The starting design was an antibody Fv directed against Cmr5, a CRISPR type III-B/RAMP module-associated protein from Thermaceae.

Target sequence: MSLVTRAQEDMELALKLVSQVEEDFKDNKGTGTKGRYQALCQEFPVMVRTSGLCQAIAFSEAKKGDEEGLPRAHKLLLNHVEKILGSGNGSILEKIRKASAIEYMHMTRRVLDSWVYFKRFSKSVLTVED

Starting design: VH: QVQLVQSGAEVKKPGASVKVSCKASGYTETSLASHWVRQAPGQGLEWMGRISLFLDFTKYAPRLQDRVTMTRDTSTSTVYMELSSLRSEDTAVYYCARFFFFGGWSHQVWGQGTTVTVSS VL: DVVMTQSPLSLPVTLGQPASISCKSSQSLTKKKGADKLNWFQQRPGQSPRRLIYKASKRQSGVPDRFSGSGSGTDFTLKISRVEAEDVGVYYCMQDSQWPHTFGQGTRLEIK

Modelled complex:
């Protein structure tokens, strides 16, 4: 077993998840799911820093849906946060509600550190067609 | 090393359904999607569809979309392909496959194939 | 759907000689970042298919360098520099530029 840092694990996971978005939505054009997801990857860490993790997650929970475009992009974003935090298929808001102050601080730090990679890969991997 | 093991051969009557399983075993899974490809006797390859392994997002060949359903069970690393309203032309070998990128190289794993025979 | 057309459909070749298979698509397979989404598959008798080439020219892990792919846009070629007995089988091109993925009809390579 190799010694792998948490940052290396999170970078690899981010690359996998962004690559899956590219494959799943390779037909997308214009303001489709892929392009909206790319924009959300840029915006999300700013919202976490300015309004806190709980508020940023609640915003996306309110917007998510199964419709193509922005609702689906919010759903993807939330799914990817769940993968980073290791919450499985559980609600992130439930995890936040149950978290101690220290746990919440660690969750927030983990998300912000990971989103450096999501921002980078969403630009370099996603092919957003016009 | 990832292996894909498919369920055994099936003999079905026209109008029935078949559900073929494809279980990943032996290794840490790094694939993002599972594809299904079929081949009628003496014929070429036909892509049927795929299911993404994280989102349960599917794409089906339009010609089959009314009859095919792909699902997965993440706890067992198994994907399923179900084809309904079977016809004699659905007699084929059904393959599952996964493609992934690792160590600077593209890799692939194929199941052994599942023969489905539709006869009256 | 993108239609993939192969030629020839039957290719008898003498051992040690080169072989060349053409594949044409009904639409351009070039994506924005310059990759051509064209794949070549081999199916040996009685076996599952395997991919030899992806992105028109990149070899899969474990594929001998006697196999090479070339072309772009709508016209692609698979070449085998020196055919060996183990190369007997059917070769398919396949596009993954858009959904659904589509295969060519296949080219049967045989040793004469």

All structures and binding outcomes described here were computed, and none was measured. H: and L: mark the binder's heavy and light chains, unprefixed residues belong to the target, and numbering is sequential along each chain.

The heavy chain lay against a helical surface. H:Leu32 rested on Lys16 and Gln20, while CDR-H2 placed H:Phe54 against Leu17 and Gln20, H:Leu55 against Leu76 and Asn79, and H:Phe57 against Asp24 and Phe25. H:Arg50 formed a salt bridge with Asp24. In CDR-L3, L:Asp96, L:Trp99 and L:His101 converged on the loop residue Lys26, and the lysines of CDR-L1 reached the backbone of Lys26, Ser124 and Val128. Each design was compared with its parent, the best design up to that point.

Design 1, L:W99H, was predicted to be severely damaging. The tryptophan had lain against Lys26 and hydrogen-bonded to Asp27 through its backbone; with histidine, the complex could not be placed reliably. The smaller, more polar ring may have offered too little surface to the aliphatic stem of Lys26.

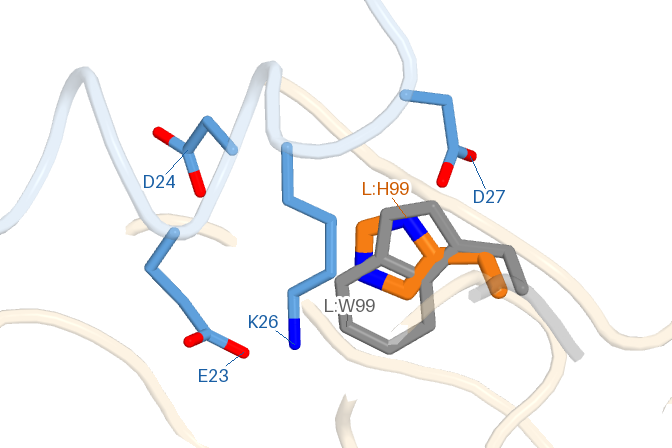
L:W99H is shown with the old side chain in gray, the new one in orange, and target residues Glu23, Asp24, Lys26 and Asp27 in blue. These views use one predicted model apiece and draw its polar contacts as dashes; some don't hold up in repeat predictions, and the text doesn't count them.

Design 2 combined H:T30F + H:F57K and was predicted to be strongly damaging. H:Thr30 had only grazed Lys16, whereas H:Phe57 had covered Asp24 and Phe25. No dependable pose emerged. Trading aromatic packing for a flexible, charged chain was a plausible cause, although the mutations were not separated.

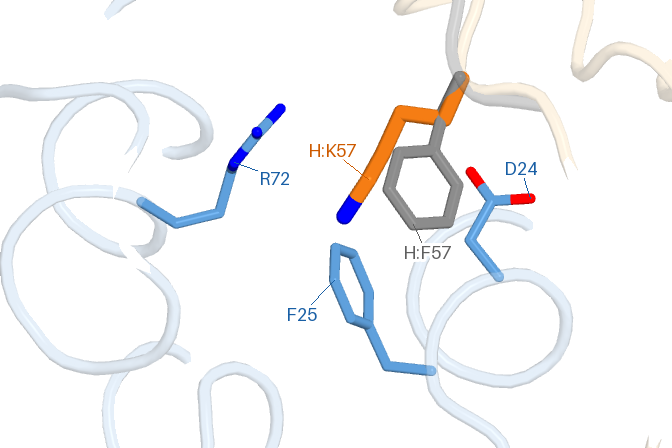
H:F57K is overlaid on the parent's pose beside Asp24, Phe25 and Arg72.

In design 3, L:W99Y was predicted to be tolerated, with no clear gain. Tyrosine preserved the packing on Lys26 and hydrogen-bonded to the Glu23 backbone, while the bond to Asp27 disappeared. Set beside the histidine result, this suggested a need for a large aromatic ring. The starting design remained the parent.

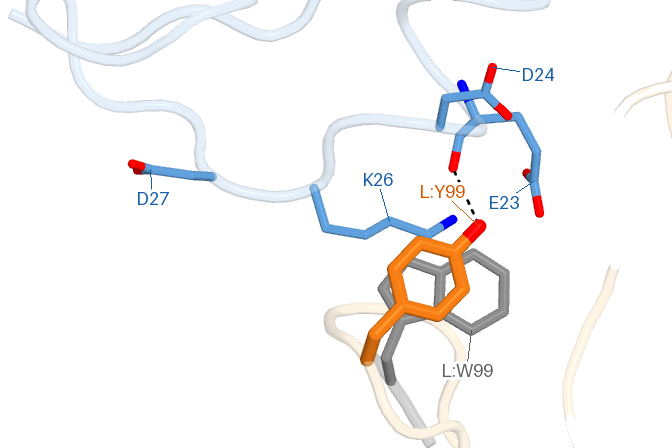
L:W99Y is shown near Glu23, Asp24, Lys26 and Asp27.

Design 4, H:T30N + H:L55T, was predicted to be advantageous. H:Asn30 only brushed Lys16, as threonine had. H:Thr55 gave up the leucine's packing on Leu76 and Asn79, lying just within reach of Asp24 and Leu76. Elsewhere, H:Phe54 gained contact with Lys16, H:Phe101 with Leu15, and L:Lys33 with the Leu126 backbone. A shorter side chain at H:55 may have let neighboring loops settle, but neither mutation could be credited alone. Both were carried forward.

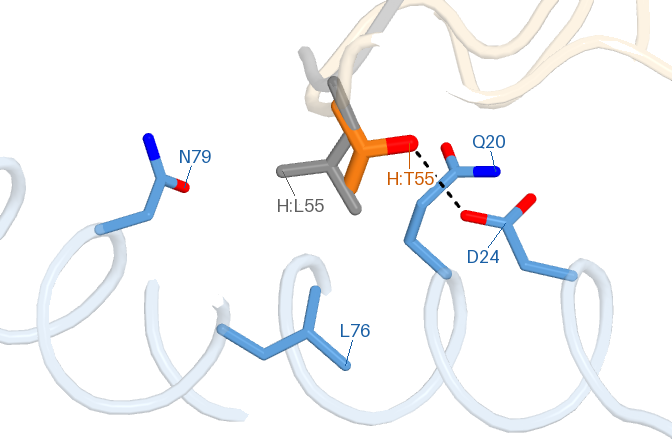
H:L55T is shown with Gln20, Asp24, Leu76 and Asn79.

For design 5, H:F57M + L:S97T + L:Q98E, the predicted effect was severely damaging. In the parent, H:Phe57 had fitted against Asp24, Phe25 and Arg72, L:Ser97 had skirted Lys26 and Asp27, and L:Gln98 had leaned on Asp27. The variant had no reliable binding mode. Loss of the ring, or repulsion between the new glutamate and Asp27, could have contributed.

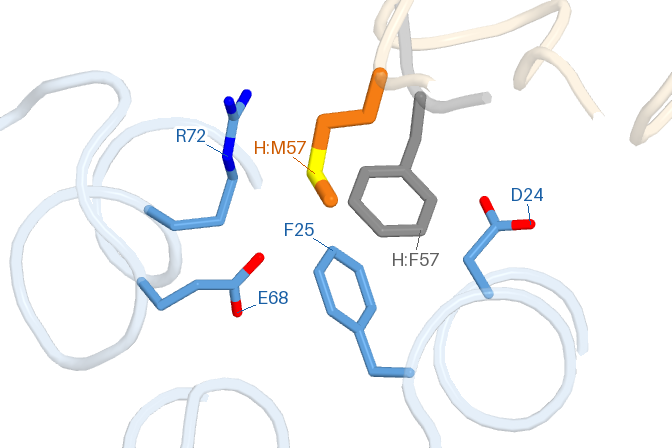
H:F57M is shown among Asp24, Phe25, Glu68 and Arg72.

Design 6 carried H:G104V, which was predicted to be neutral. Neither glycine nor valine at this CDR-H3 position engaged the target consistently. H:Leu32 and H:Phe54 lost their packing on Gln20 without evident cost, and the parent was kept.

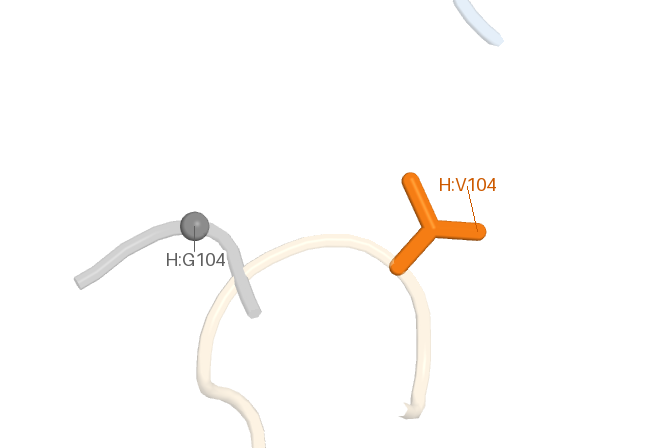
H:G104V is shown with the parent overlaid on the new pose and no target residue close enough to draw.

Design 7, H:F102Y + L:K33H, was predicted to be damaging. Neither ring at H:102 made a persistent contact. L:Lys33 had hydrogen-bonded to the backbone of Lys123, Ser124 and Leu126; histidine lost the Ser124 bond but still lay against Thr127. The salt bridge from L:Lys32 to Asp130 also disappeared. A looser hold on the target's C-terminal segment was one possible explanation.

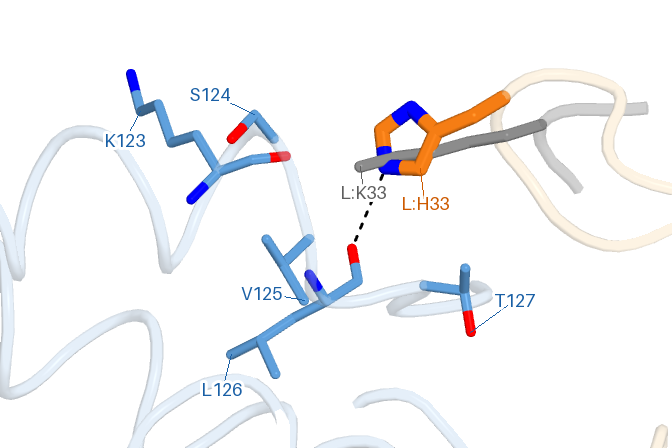
L:K33H is shown beside the target segment from Lys123 to Thr127.

H:S52V, in design 8, was predicted to be highly damaging. The serine had hydrogen-bonded to Gln20 and Asp24, and the variant could not be positioned with confidence. Valine lacks a hydroxyl and adds branched bulk, so it probably both removed those bonds and crowded a polar site.

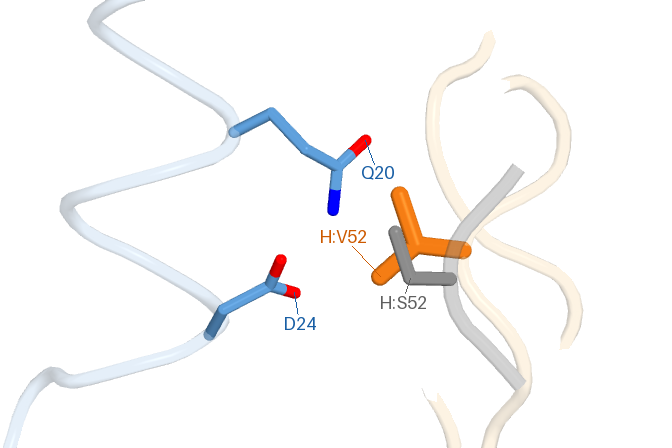
H:S52V is overlaid on the parent's pose beside Gln20 and Asp24.

Design 9 introduced H:F54Y and was predicted to be tolerated. Tyrosine retained the phenylalanine's packing on Leu17, Gln20 and Lys83 but left Lys16, which gained a hydrogen bond with H:Asn30. These changes may have offset each other, and the mutation was not adopted.

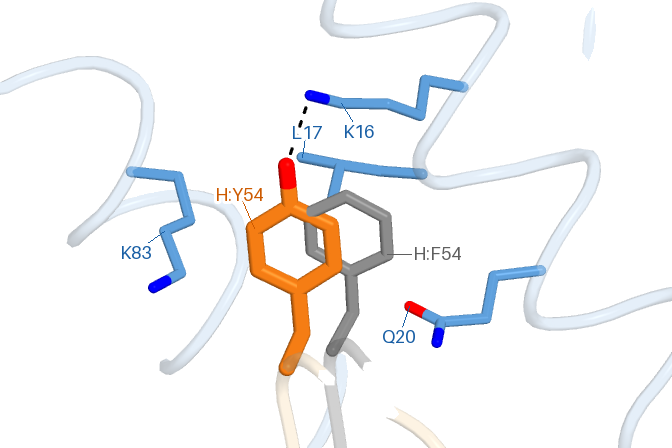
H:F54Y is shown with Lys16, Leu17, Gln20 and Lys83.

In design 10, H:N30D + H:L32Y + L:Q98W was predicted to make little difference. H:Asp30 remained at the fringe of Lys16. H:Tyr32 lost the leucine's packing and backbone hydrogen bond with Gln20 and merely grazed Lys16, while L:98 moved its contact from Asp27 to Glu129. Gains that included a salt bridge from L:Lys37 to Glu23 perhaps balanced further losses at Leu15 and Lys16. The parent was unchanged.

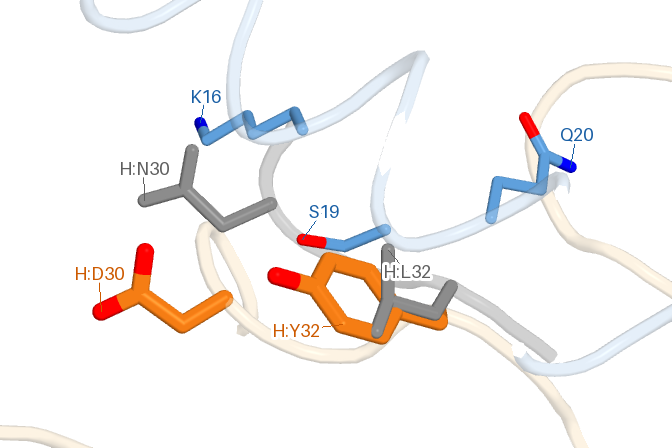
H:N30D + H:L32Y is shown near Lys16, Ser19 and Gln20.

Design 11, H:F54D + H:F100E + L:S97L, was predicted to be advantageous. H:Asp54 surrendered the ring's packing on Lys16 and Leu17, stayed against Gln20, and formed a salt bridge with Lys83. H:100 still had no lasting contact, and L:97 still only skirted Lys26 and Asp27. H:Phe102 now met Lys16 and Ser19, and L:Lys31 paired with Glu22, although the contacts of H:Ser52 with Asp24, H:Phe101 with Leu15, and L:Lys32 with Asp130 were lost. A carboxylate plausibly suited the lysine-flanked site at H:54, but its contribution was not isolated. All three mutations entered the new parent.

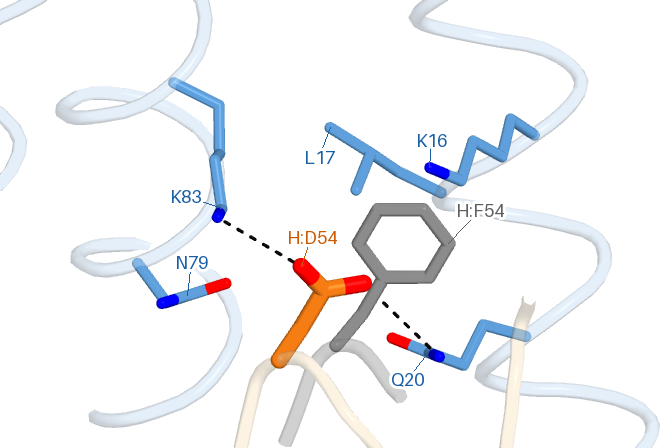
H:F54D is shown among Lys16, Leu17, Gln20, Asn79 and Lys83.

Design 12 added H:R50K, which was predicted to be advantageous. Lysine kept the salt bridge to Asp24 without the arginine's packing on that residue, and H:Ser52 regained its hydrogen bond to Asp24. The smaller charged group may have left room for both residues to engage the same aspartate. This design became the parent.

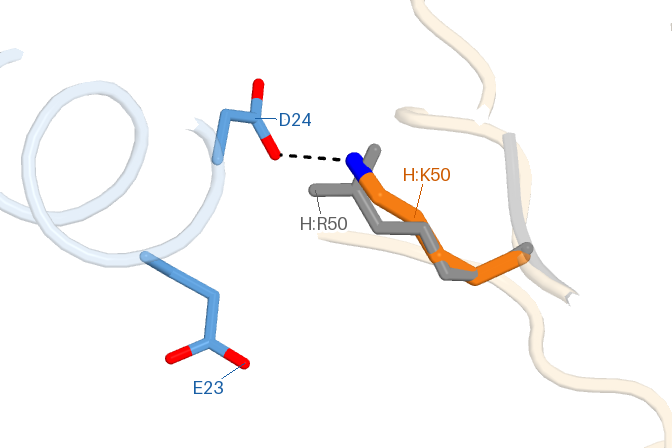
H:R50K is shown beside Glu23 and Asp24.

For design 13, L:K31N + L:K33H + L:D96N, the prediction was that the combination was tolerated. L:Asn31 lost the lysine's salt bridge to Glu22 and packing on Thr127, but also escaped the like charge of Lys34. L:His33 exchanged a hydrogen bond to the Lys123 backbone for bonds to those of Ser124 and Val125, and rested on Val125 and Thr127. L:Asn96 kept its backbone bond to Lys26 and added a hydrogen bond to Glu23. Gains and losses apparently cancelled, and the parent was retained.

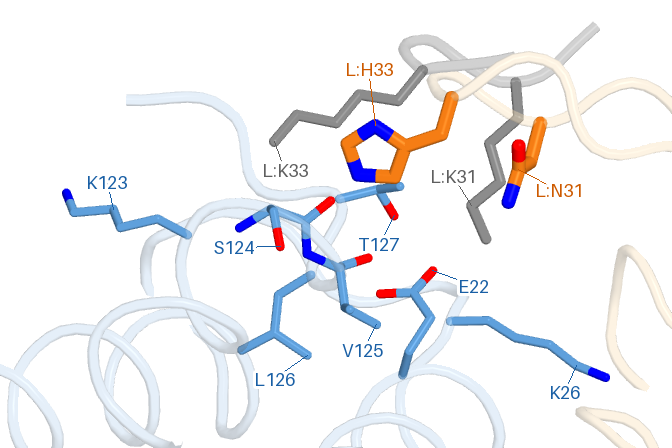
L:K31N + L:K33H is shown with Glu22, Lys26 and the segment from Lys123 to Thr127.

Design 14, L:K33H + L:H101Y, was predicted to be damaging. L:His33 lost the bond to Lys123 and scarcely reached Ser124. L:Tyr101 lost the histidine's hydrogen bond to Lys26, and L:Trp99 no longer lay against Glu23. The larger ring at L:101 may have disturbed CDR-L3, although neither mutation was examined alone.

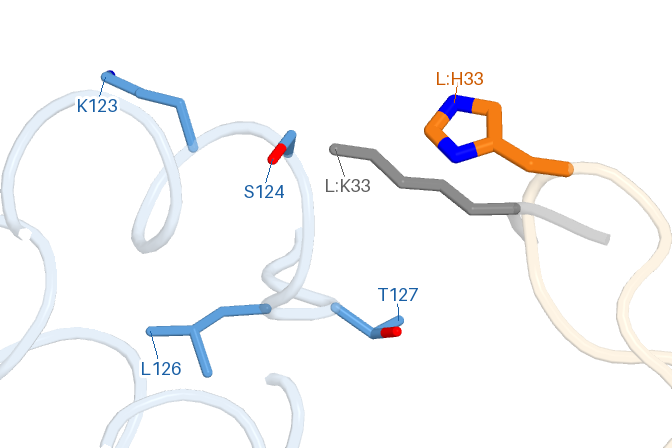
L:K33H is shown near Lys123, Ser124, Leu126 and Thr127.

The best design overall was design 12, which differed from the start by H:T30N + H:R50K + H:F54D + H:L55T + H:F100E + L:S97L. Together these mutations were predicted to be strongly advantageous, and the interface was modelled with moderate confidence.

Final design: VH: QVQLVQSGAEVKKPGASVKVSCKASGYTENSLASHWVRQAPGQGLEWMGKISLDTDFTKYAPRLQDRVTMTRDTSTSTVYMELSSLRSEDTAVYYCARFEFFGGWSHQVWGQGTTVTVSS VL: DVVMTQSPLSLPVTLGQPASISCKSSQSLTKKKGADKLNWFQQRPGQSPRRLIYKASKRQSGVPDRFSGSGSGTDFTLKISRVEAEDVGVYYCMQDLQWPHTFGQGTRLEIK

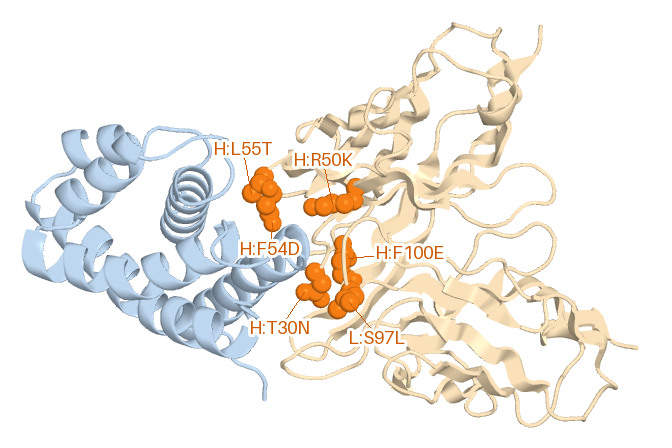
The whole final complex is shown with the target in pale blue, the binder in pale orange, and side chains that differ from the start as orange spheres.

Overall, the predictions favored a binder that met the target's Lys16 to Asp27 stretch with complementary charges and well-placed aromatic rings. Asp24 was best served by a positive charge at H:50, lysine rather than arginine, beside a small hydroxyl at H:52. H:54 accepted phenylalanine or tyrosine, but the best design carried aspartate, which there bridged Lys16 and Lys83 and hydrogen-bonded to Gln20, next to a small threonine at H:55. The predictions also favored tryptophan or tyrosine at L:99 against Lys26 and, on evidence from combined mutations only, phenylalanine at H:57 and histidine at L:101. The clearest substitutions to avoid were valine at H:52 and histidine at L:99, while histidine at L:33 was at best tolerated in the combinations examined.